# Mutating a nanobody against a phage tail fiber protein

A binder meeting a mixed surface of aromatic rings, aliphatic side chains and exposed backbone must cover the nonpolar parts without stranding polar groups away from water. The tail fiber protein from Drexlerviridae posed this problem across a helix, several strands and their loops. Every structure and binding outcome here came from computation rather than experiment.

Target, possibly a single domain: MRKLTRDEERFKSCLKKSKSKTIHLSTNGSQLFWYFKDVDQTGWHPETITDLIRDDLIQIRLMVGGGAGVAYYQGITWSK

Starting nanobody: EVQLVESGGGLVQAGGSLRLSCVASGITIGNELMAWYRQPPGNERDWVATISSGVTLYADSVKGRFTVSRDNAKNTLYLQMNSLEPEDTATYYCWDFLRNIWGQGTLVTVSS

In silico complex, binder last:
């Protein structure tokens, strides 16, 4: 297992705290961020998420939801 | 093998319009989160627009001028660019979020 970055460690910690295991998409008008709606904090740059997926550190079981103008991915699990 | 191939770039006068295409192969793009990014000469890649299952988001710099869409029958993502400005000059890339796959880019040059 490779060494995690600071942002990846923060994601792992927040994923542990999250009950929904769901990240939601947000923007500040210039960049995209993902965040856990049920955990109080800042979000993550998409590259943090894609690096974790690329390296098989997280799995997402589903699914883009799009109802009511909201995009999210749910069923996120840490591989170990 | 999954590939994304952009096309439709070129030289256009300020105030003009251009439509970019991103054809996917090896996957069905369906409802997946896809985005357009652009890299101005000598600068970093900037987010432009995102589409995911009927949700669209735009950078403030392009809102009202650019429209992202897709045609699932053609497995193609589009970016309609209207009211183009010299500041829109960049290489435009399409991106698949879950697979972290980028296309090769298509150059858009906007002259005054």
């Amino acid at each position: 297992m490779r060494k995690l970055t600071r942002d990846e460690e923060r994601f792992k910690s927040c994923l542990k705290k999250s009950k929904s295991k769901t990240i939601h998409l947000s923007t500040n008008g210039s960049q995209l961020f993902w965040y856990f709606k049920d955990v109080d904090q800042t979000g993550w740059h998409p590259e943090t998420i894609t690096d974790l997926i690329r390296d098989d550190l997280i799995q997402i079981r589903l699914m883009v939801g799009g109802g009511a103008g909201v995009a999210y991915y749910q069923g996120i699990t840490w591989s170990k | 093998e999954v590939q994304l191939v952009e096309s439709g770039g070129g030289l256009v006068q300020a105030g003009g319009s251009l439509r970019l295409s991103c054809v996917a192969s090896g996957i069905t793009i369906g409802n997946e989160l896809m985005a357009w990014y652009r890299q101005p000469p000598g600068n970093e890649r900037d987010w432009v627009a995102t589409i995911s299952s009927g949700v669209t988001l735009y950078a403030d710099s392009v809102k009202g001028r650019f429209t992202v869409s897709r045609d699932n029958a053609k497995n193609t993502l589009y970016l309609q660019m209207n009211s183009l400005e010299p500041e829109d000059t960049a290489t435009y890339y399409c991106w698949d979020f879950l697979r972290n796959i980028w296309g090769q880019g298509t150059l858009v040059t906007v002259s005054s």

Residues are numbered sequentially along each chain, not by an antibody scheme. Each round mutated the best design so far, called the incumbent, and was judged against it.

## Round 1: Phe97→Tyr

When Phe97→Tyr was introduced into CDR3, predicted binding held steady. Phenylalanine had packed against target Trp34, Pro46, Ile49, Thr50 and Tyr73. Tyrosine lost Ile49 but hydrogen-bonded to Trp34 and the Pro46 backbone, apparently an even trade. The starting design remained the incumbent.

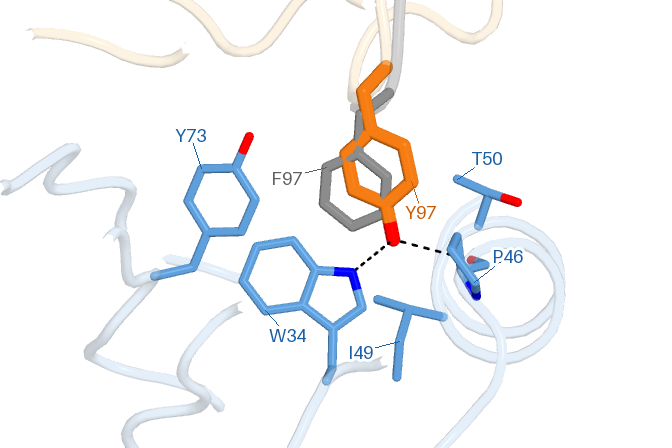
Phe97→Tyr near target Trp34, Pro46 and Tyr73, with the old side chain gray, the new one orange and target residues blue. Here and below, any dashes link polar atoms that lie close in one sampled model; only those that persist from model to model count as bonds in the text.

## Round 2: Trp95→Tyr

Against the incumbent, Trp95→Tyr in CDR3 was predicted to bind worse. The indole had rested on target Pro46, whereas the smaller phenol only grazed Thr50. Binder Phe97 also lost target Trp34, Ile49 and Thr50, suggesting that tryptophan helped position it. Trp95 stayed.

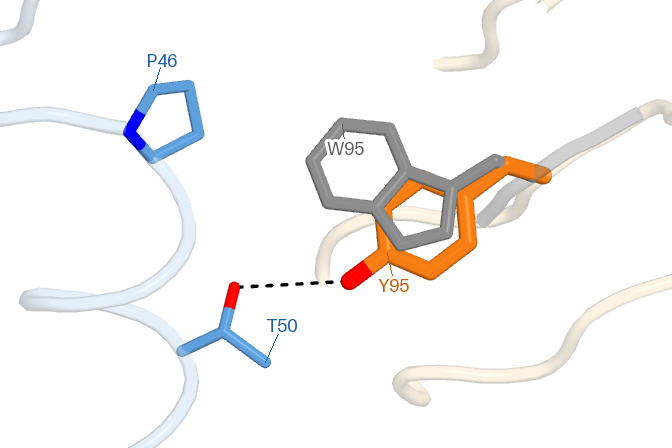
Trp95→Tyr with target Pro46 and Thr50.

## Round 3: Phe97→Thr

With Phe97→Thr made, predicted recognition of the target deteriorated sharply. Threonine hydrogen-bonded to target Tyr73 and, through its backbone, to Thr50, but all the ring's packing vanished. Polar bonds apparently could not replace that buried surface, and the mutation was dropped.

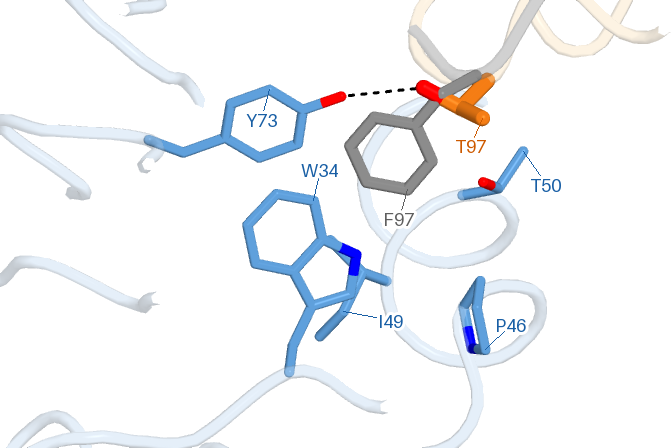
Phe97→Thr with target Trp34, Pro46, Ile49, Thr50 and Tyr73.

## Round 4: Ser53→Met and Leu57→Gly

Together, Ser53→Met and Leu57→Gly in CDR2 strongly disfavored complex formation in the prediction. Position 53 traded target Val64 for Gly65, while glycine at 57 gave up leucine's contact with target Leu25. Uncovering that nonpolar side chain was a plausible cost, although the mutations were not tested separately. Neither was kept.

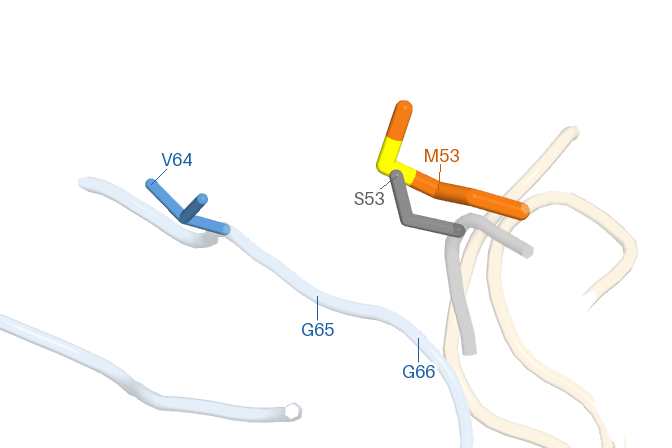
Ser53→Met with target Val64, Gly65 and Gly66.

## Round 5: Ser52→Met

Once Ser52→Met was made in CDR2, the binder was expected to grip more tightly than the incumbent. Serine had scarcely reached target Val64 and Ala71, but methionine lay against Ala71, Tyr72 and Tyr73. Binder Leu33 and Thr50 also gained target Leu25 and Leu32, respectively. The longer, nonpolar side chain probably filled vacant space, and this design became the incumbent.

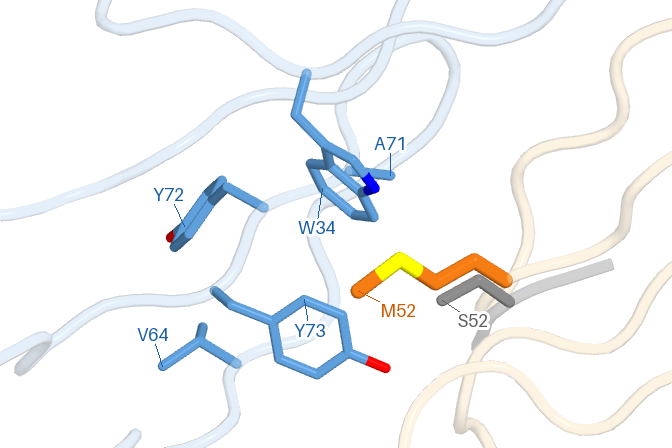
Ser52→Met with target Val64, Ala71, Tyr72 and Tyr73.

## Round 6: Leu33→Met and Phe97→Leu

With Leu33→Met in CDR1 and Phe97→Leu present, the modelled hold loosened. Position 33 kept target Trp34, exchanged Leu25 for Leu32 and lost its backbone hydrogen bond to Tyr73. Leu97 retained target Trp34 and Tyr73 but no longer reached the helix. Either change could have been responsible, and both were discarded.

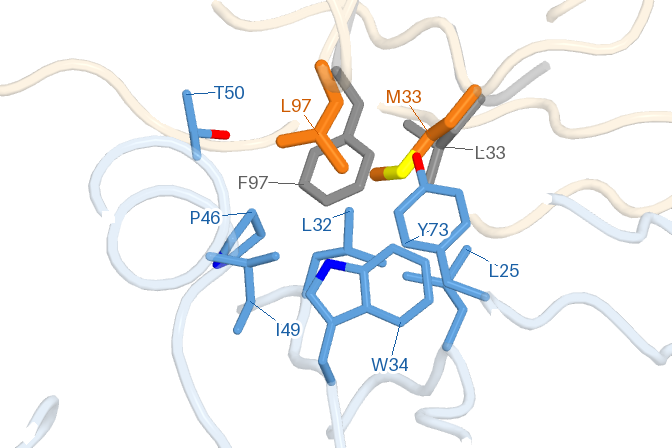
Leu33→Met and Phe97→Leu with target Leu25, Trp34, Pro46 and Tyr73.

## Round 7: Leu98→Asn

When Leu98→Asn entered CDR3, predicted binding declined steeply. Leucine had packed against target Met63 and Tyr73, whereas the similarly sized amide offered only a hydrogen bond to Tyr73. That bond probably did not repay the lost hydrophobic contact, and Leu98 stayed.

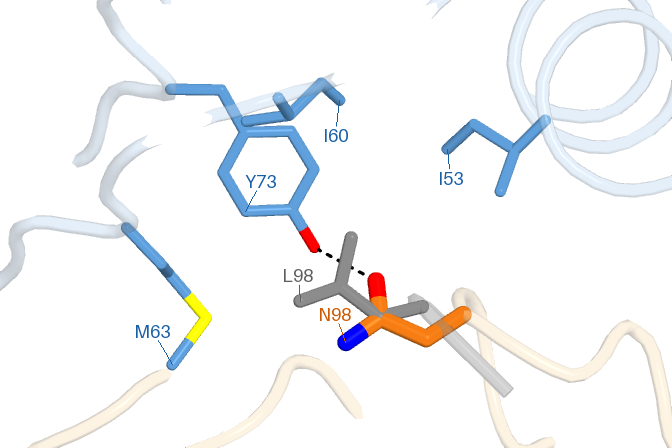
Leu98→Asn with target Ile53, Ile60, Met63 and Tyr73.

## Round 8: Leu98→Lys and Asn100→Leu

Relative to the incumbent, the CDR3 pair Leu98→Lys and Asn100→Leu was computed to be much worse. Lysine made no lasting contact where leucine had covered target Met63 and Tyr73. Position 100 kept target Thr50 and added Arg54. A charge on a nonpolar patch was the likelier culprit, though it was not isolated. Both mutations were rejected.

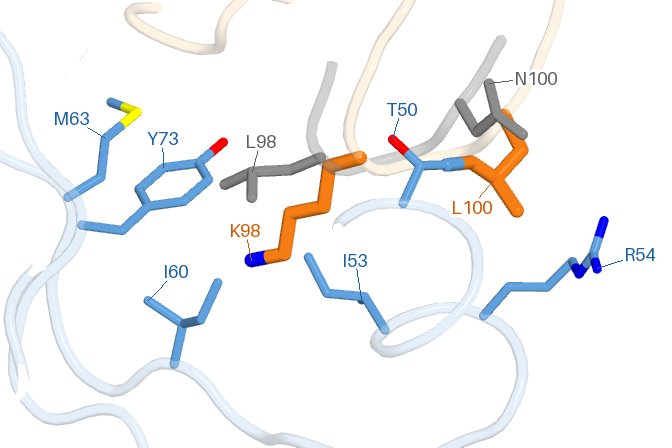
Leu98→Lys and Asn100→Leu with target Thr50, Arg54, Met63 and Tyr73.

## Round 9: Leu33→Phe

After Leu33→Phe, predicted recognition continued essentially unaltered. The ring preserved leucine's packing on target Leu25 and Trp34 and its backbone bond to Tyr73, and added packing on Leu32 and Tyr73. Binder Thr50 lost target Leu32, however, so contact may simply have been redistributed. The incumbent kept Leu33.

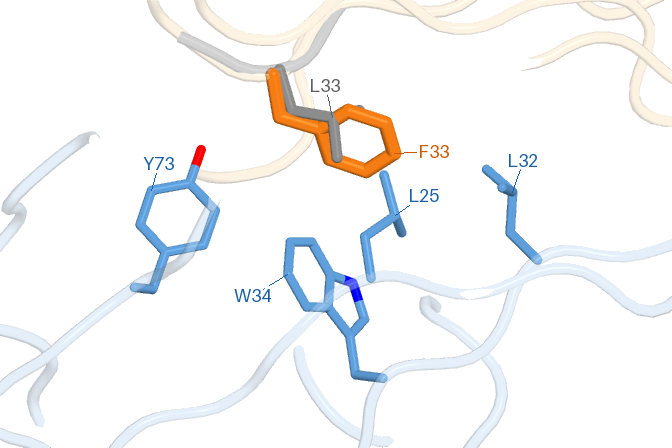
Leu33→Phe with target Leu25, Leu32, Trp34 and Tyr73.

## Round 10: Phe97→Trp

Phe97→Trp was predicted to disfavor complex formation. Tryptophan retained most of phenylalanine's packing and hydrogen-bonded to target Thr50 and the Pro46 backbone, but binder Leu98 lost target Tyr73. The larger ring may have crowded its neighbor, and it was not adopted.

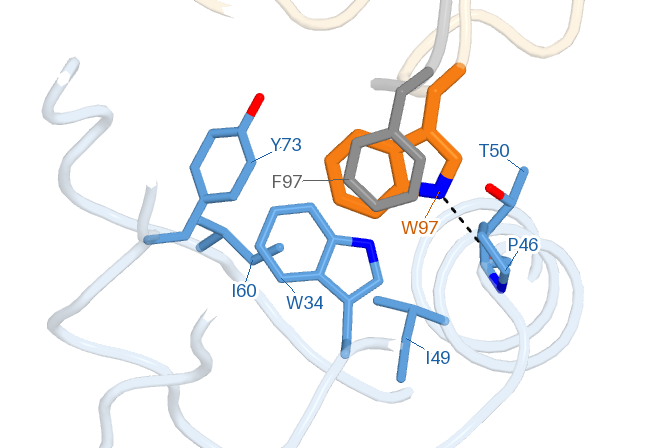
Phe97→Trp with target Trp34, Pro46, Ile49, Thr50 and Tyr73.

## Round 11: Met52→Phe and Ser53→Gly

Once Met52→Phe and Ser53→Gly were made, the predicted grip was tighter than the incumbent's. Phe52 kept target Ala71, Tyr72 and Tyr73 and added Leu25, Trp34 and Met63. Gly53 merely brushed the target near Gly65, where serine had packed, and binder Glu32 in CDR1 gained a hydrogen bond to target Tyr73. Glycine may have made room for the broad ring, but the credit belonged to the pair, which was carried forward as the new incumbent.

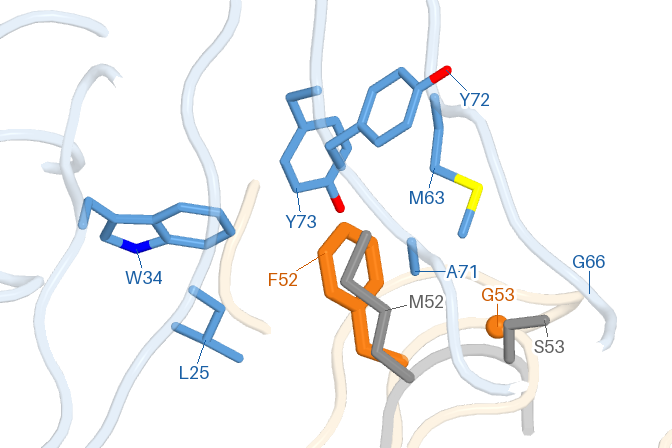
Met52→Phe and Ser53→Gly with target Leu25, Trp34, Met63, Gly66 and Tyr73.

## Round 12: Glu32→Ser and Phe97→Val

With Glu32→Ser and Phe97→Val in place, the computed hold loosened greatly. Serine lost glutamate's bond to target Tyr73, and valine replaced the ring's packing with just a backbone bond to target Thr50. Binder Leu33 also lost its backbone bond to Tyr73. Both side chains were probably too short, though their shares were unresolved. Neither was retained.

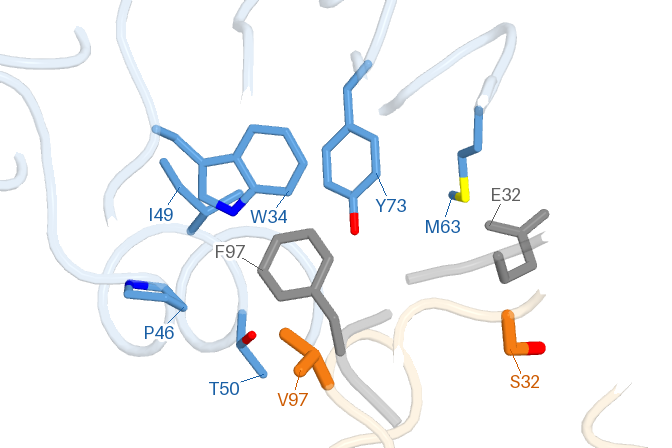
Glu32→Ser and Phe97→Val with target Trp34, Pro46, Thr50 and Tyr73.

## Round 13: Phe52→Tyr and Asn100→Ala

When Phe52→Tyr and Asn100→Ala were introduced, predicted binding declined. The binder shifted on the target, and Tyr52 left the patch around target Leu25 and Trp34 to hydrogen-bond with the backbone of Gly69, Val70 and Ala71. Ala100 kept target Thr50 and added Ile53 and Arg54. The hydroxyl may have drawn the ring toward polar partners, but alanine's role could not be excluded. The incumbent stood.

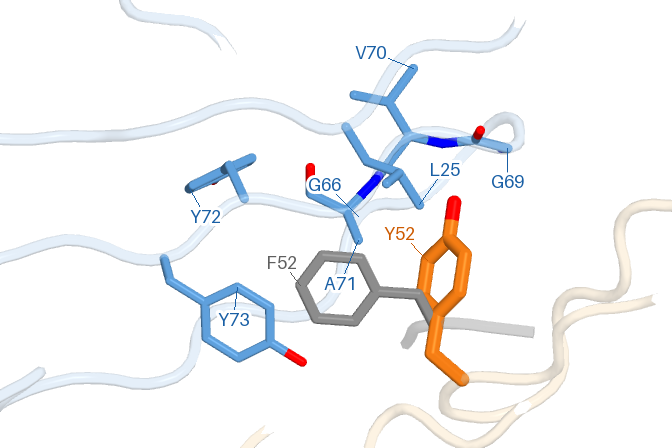
Phe52→Tyr with target Leu25, Gly69, Val70 and Ala71.

## Round 14: Leu33→Ile

Compared with the incumbent, Leu33→Ile was predicted to be far worse. Isoleucine touched target Trp34 and Tyr73 but lost Leu25 and the backbone bond to Tyr73. Binder Glu32 lost its Tyr73 bond too, and Phe52 lost target Trp34. Since phenylalanine had been tolerated, branching beside the backbone seemed a likelier problem than size. Leu33 stayed.

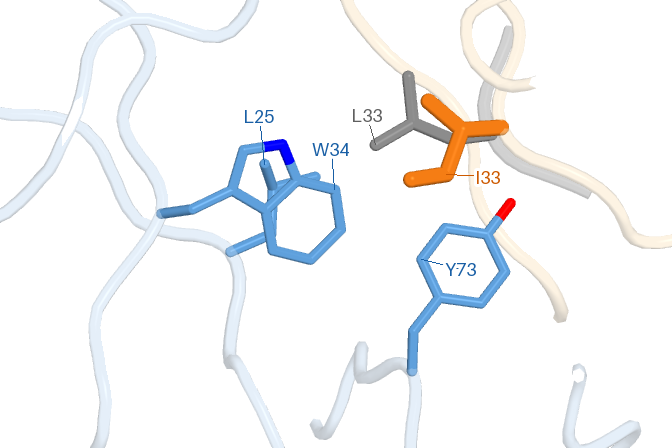
Leu33→Ile with target Leu25, Trp34 and Tyr73.

## Round 15: Leu98→Val

Following Leu98→Val, modelled recognition deteriorated. Valine touched target Tyr73 just as leucine had, so the contacts did not explain the decline. A shorter side chain may have buried less of the ring. The mutation was set aside.

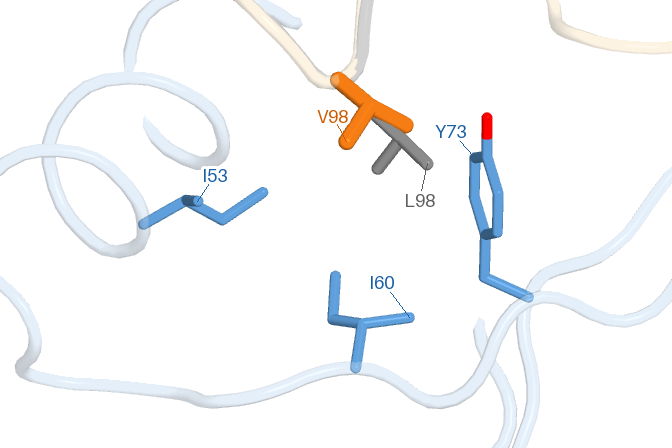
Leu98→Val with target Ile53, Ile60 and Tyr73.

## Round 16: Phe97→Leu

On its own, Phe97→Leu strongly disfavored complex formation in the model. Of the ring's packing partners, leucine kept only target Pro46, though its backbone bonded to Thr50. Binder Glu32 and Leu33 both lost their bonds to target Tyr73. Hydrophobicity without a flat ring apparently did not suffice, and Phe97 stayed.

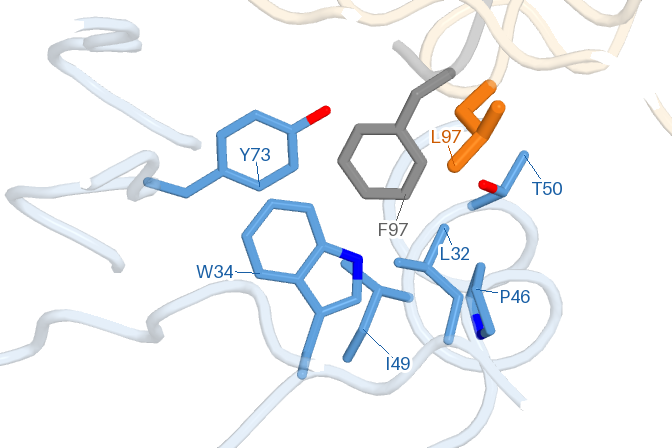
Phe97→Leu with target Trp34, Pro46, Ile49, Thr50 and Tyr73.

## Round 17: Leu98→Gly

Once Leu98→Gly was made, the binder was expected to grip far more loosely. Glycine abandoned leucine's contact with target Tyr73, and the bonds from binder Glu32 and Leu33 to that residue also disappeared. Leucine may have steadied the tyrosine for its other partners. The incumbent was unchanged.

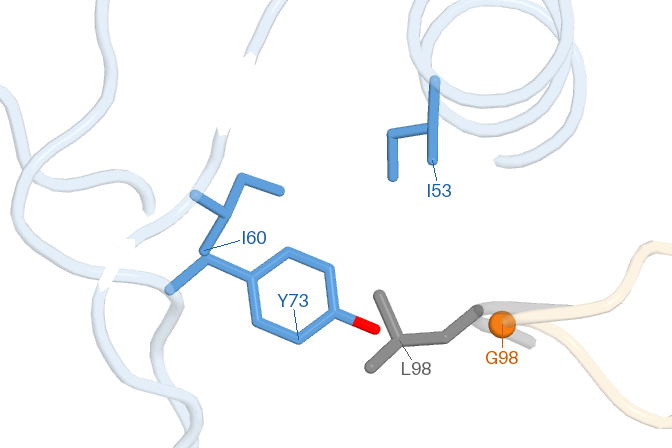
Leu98→Gly with target Ile53, Ile60 and Tyr73.

## What the predictions favor

The best design came from round 11 and differed from the start by Ser52→Phe and Ser53→Gly. It was predicted to bind better than the starting nanobody, with moderate confidence in the modelled interface.

Final nanobody: EVQLVESGGGLVQAGGSLRLSCVASGITIGNELMAWYRQPPGNERDWVATIFGGVTLYADSVKGRFTVSRDNAKNTLYLQMNSLEPEDTATYYCWDFLRNIWGQGTLVTVSS

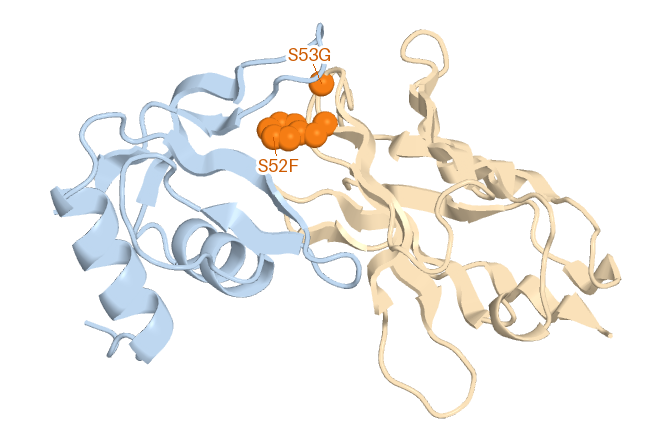
The final complex, with the target pale blue, the binder pale orange and side chains that differ from the start as orange spheres.

The predictions favored nonpolar cover around target Trp34 and Tyr73. At binder position 97, that meant phenylalanine or tyrosine bridging those residues to the helix, with Trp95 alongside on target Pro46. Position 52 favored a large nonpolar side chain, and did best as phenylalanine paired with Gly53. Position 98 favored leucine, while position 33 accepted leucine or phenylalanine, both of which preserved the backbone bond to target Tyr73. Binder framework residues Trp47 and Asp60 met the target loop around Gly29 but were never varied.

The changes to avoid were smaller side chains or tryptophan at 97, tyrosine at 95, shorter or polar residues at 98, and isoleucine at 33. Added hydrogen bonds did not improve predicted binding when they came at the expense of packing.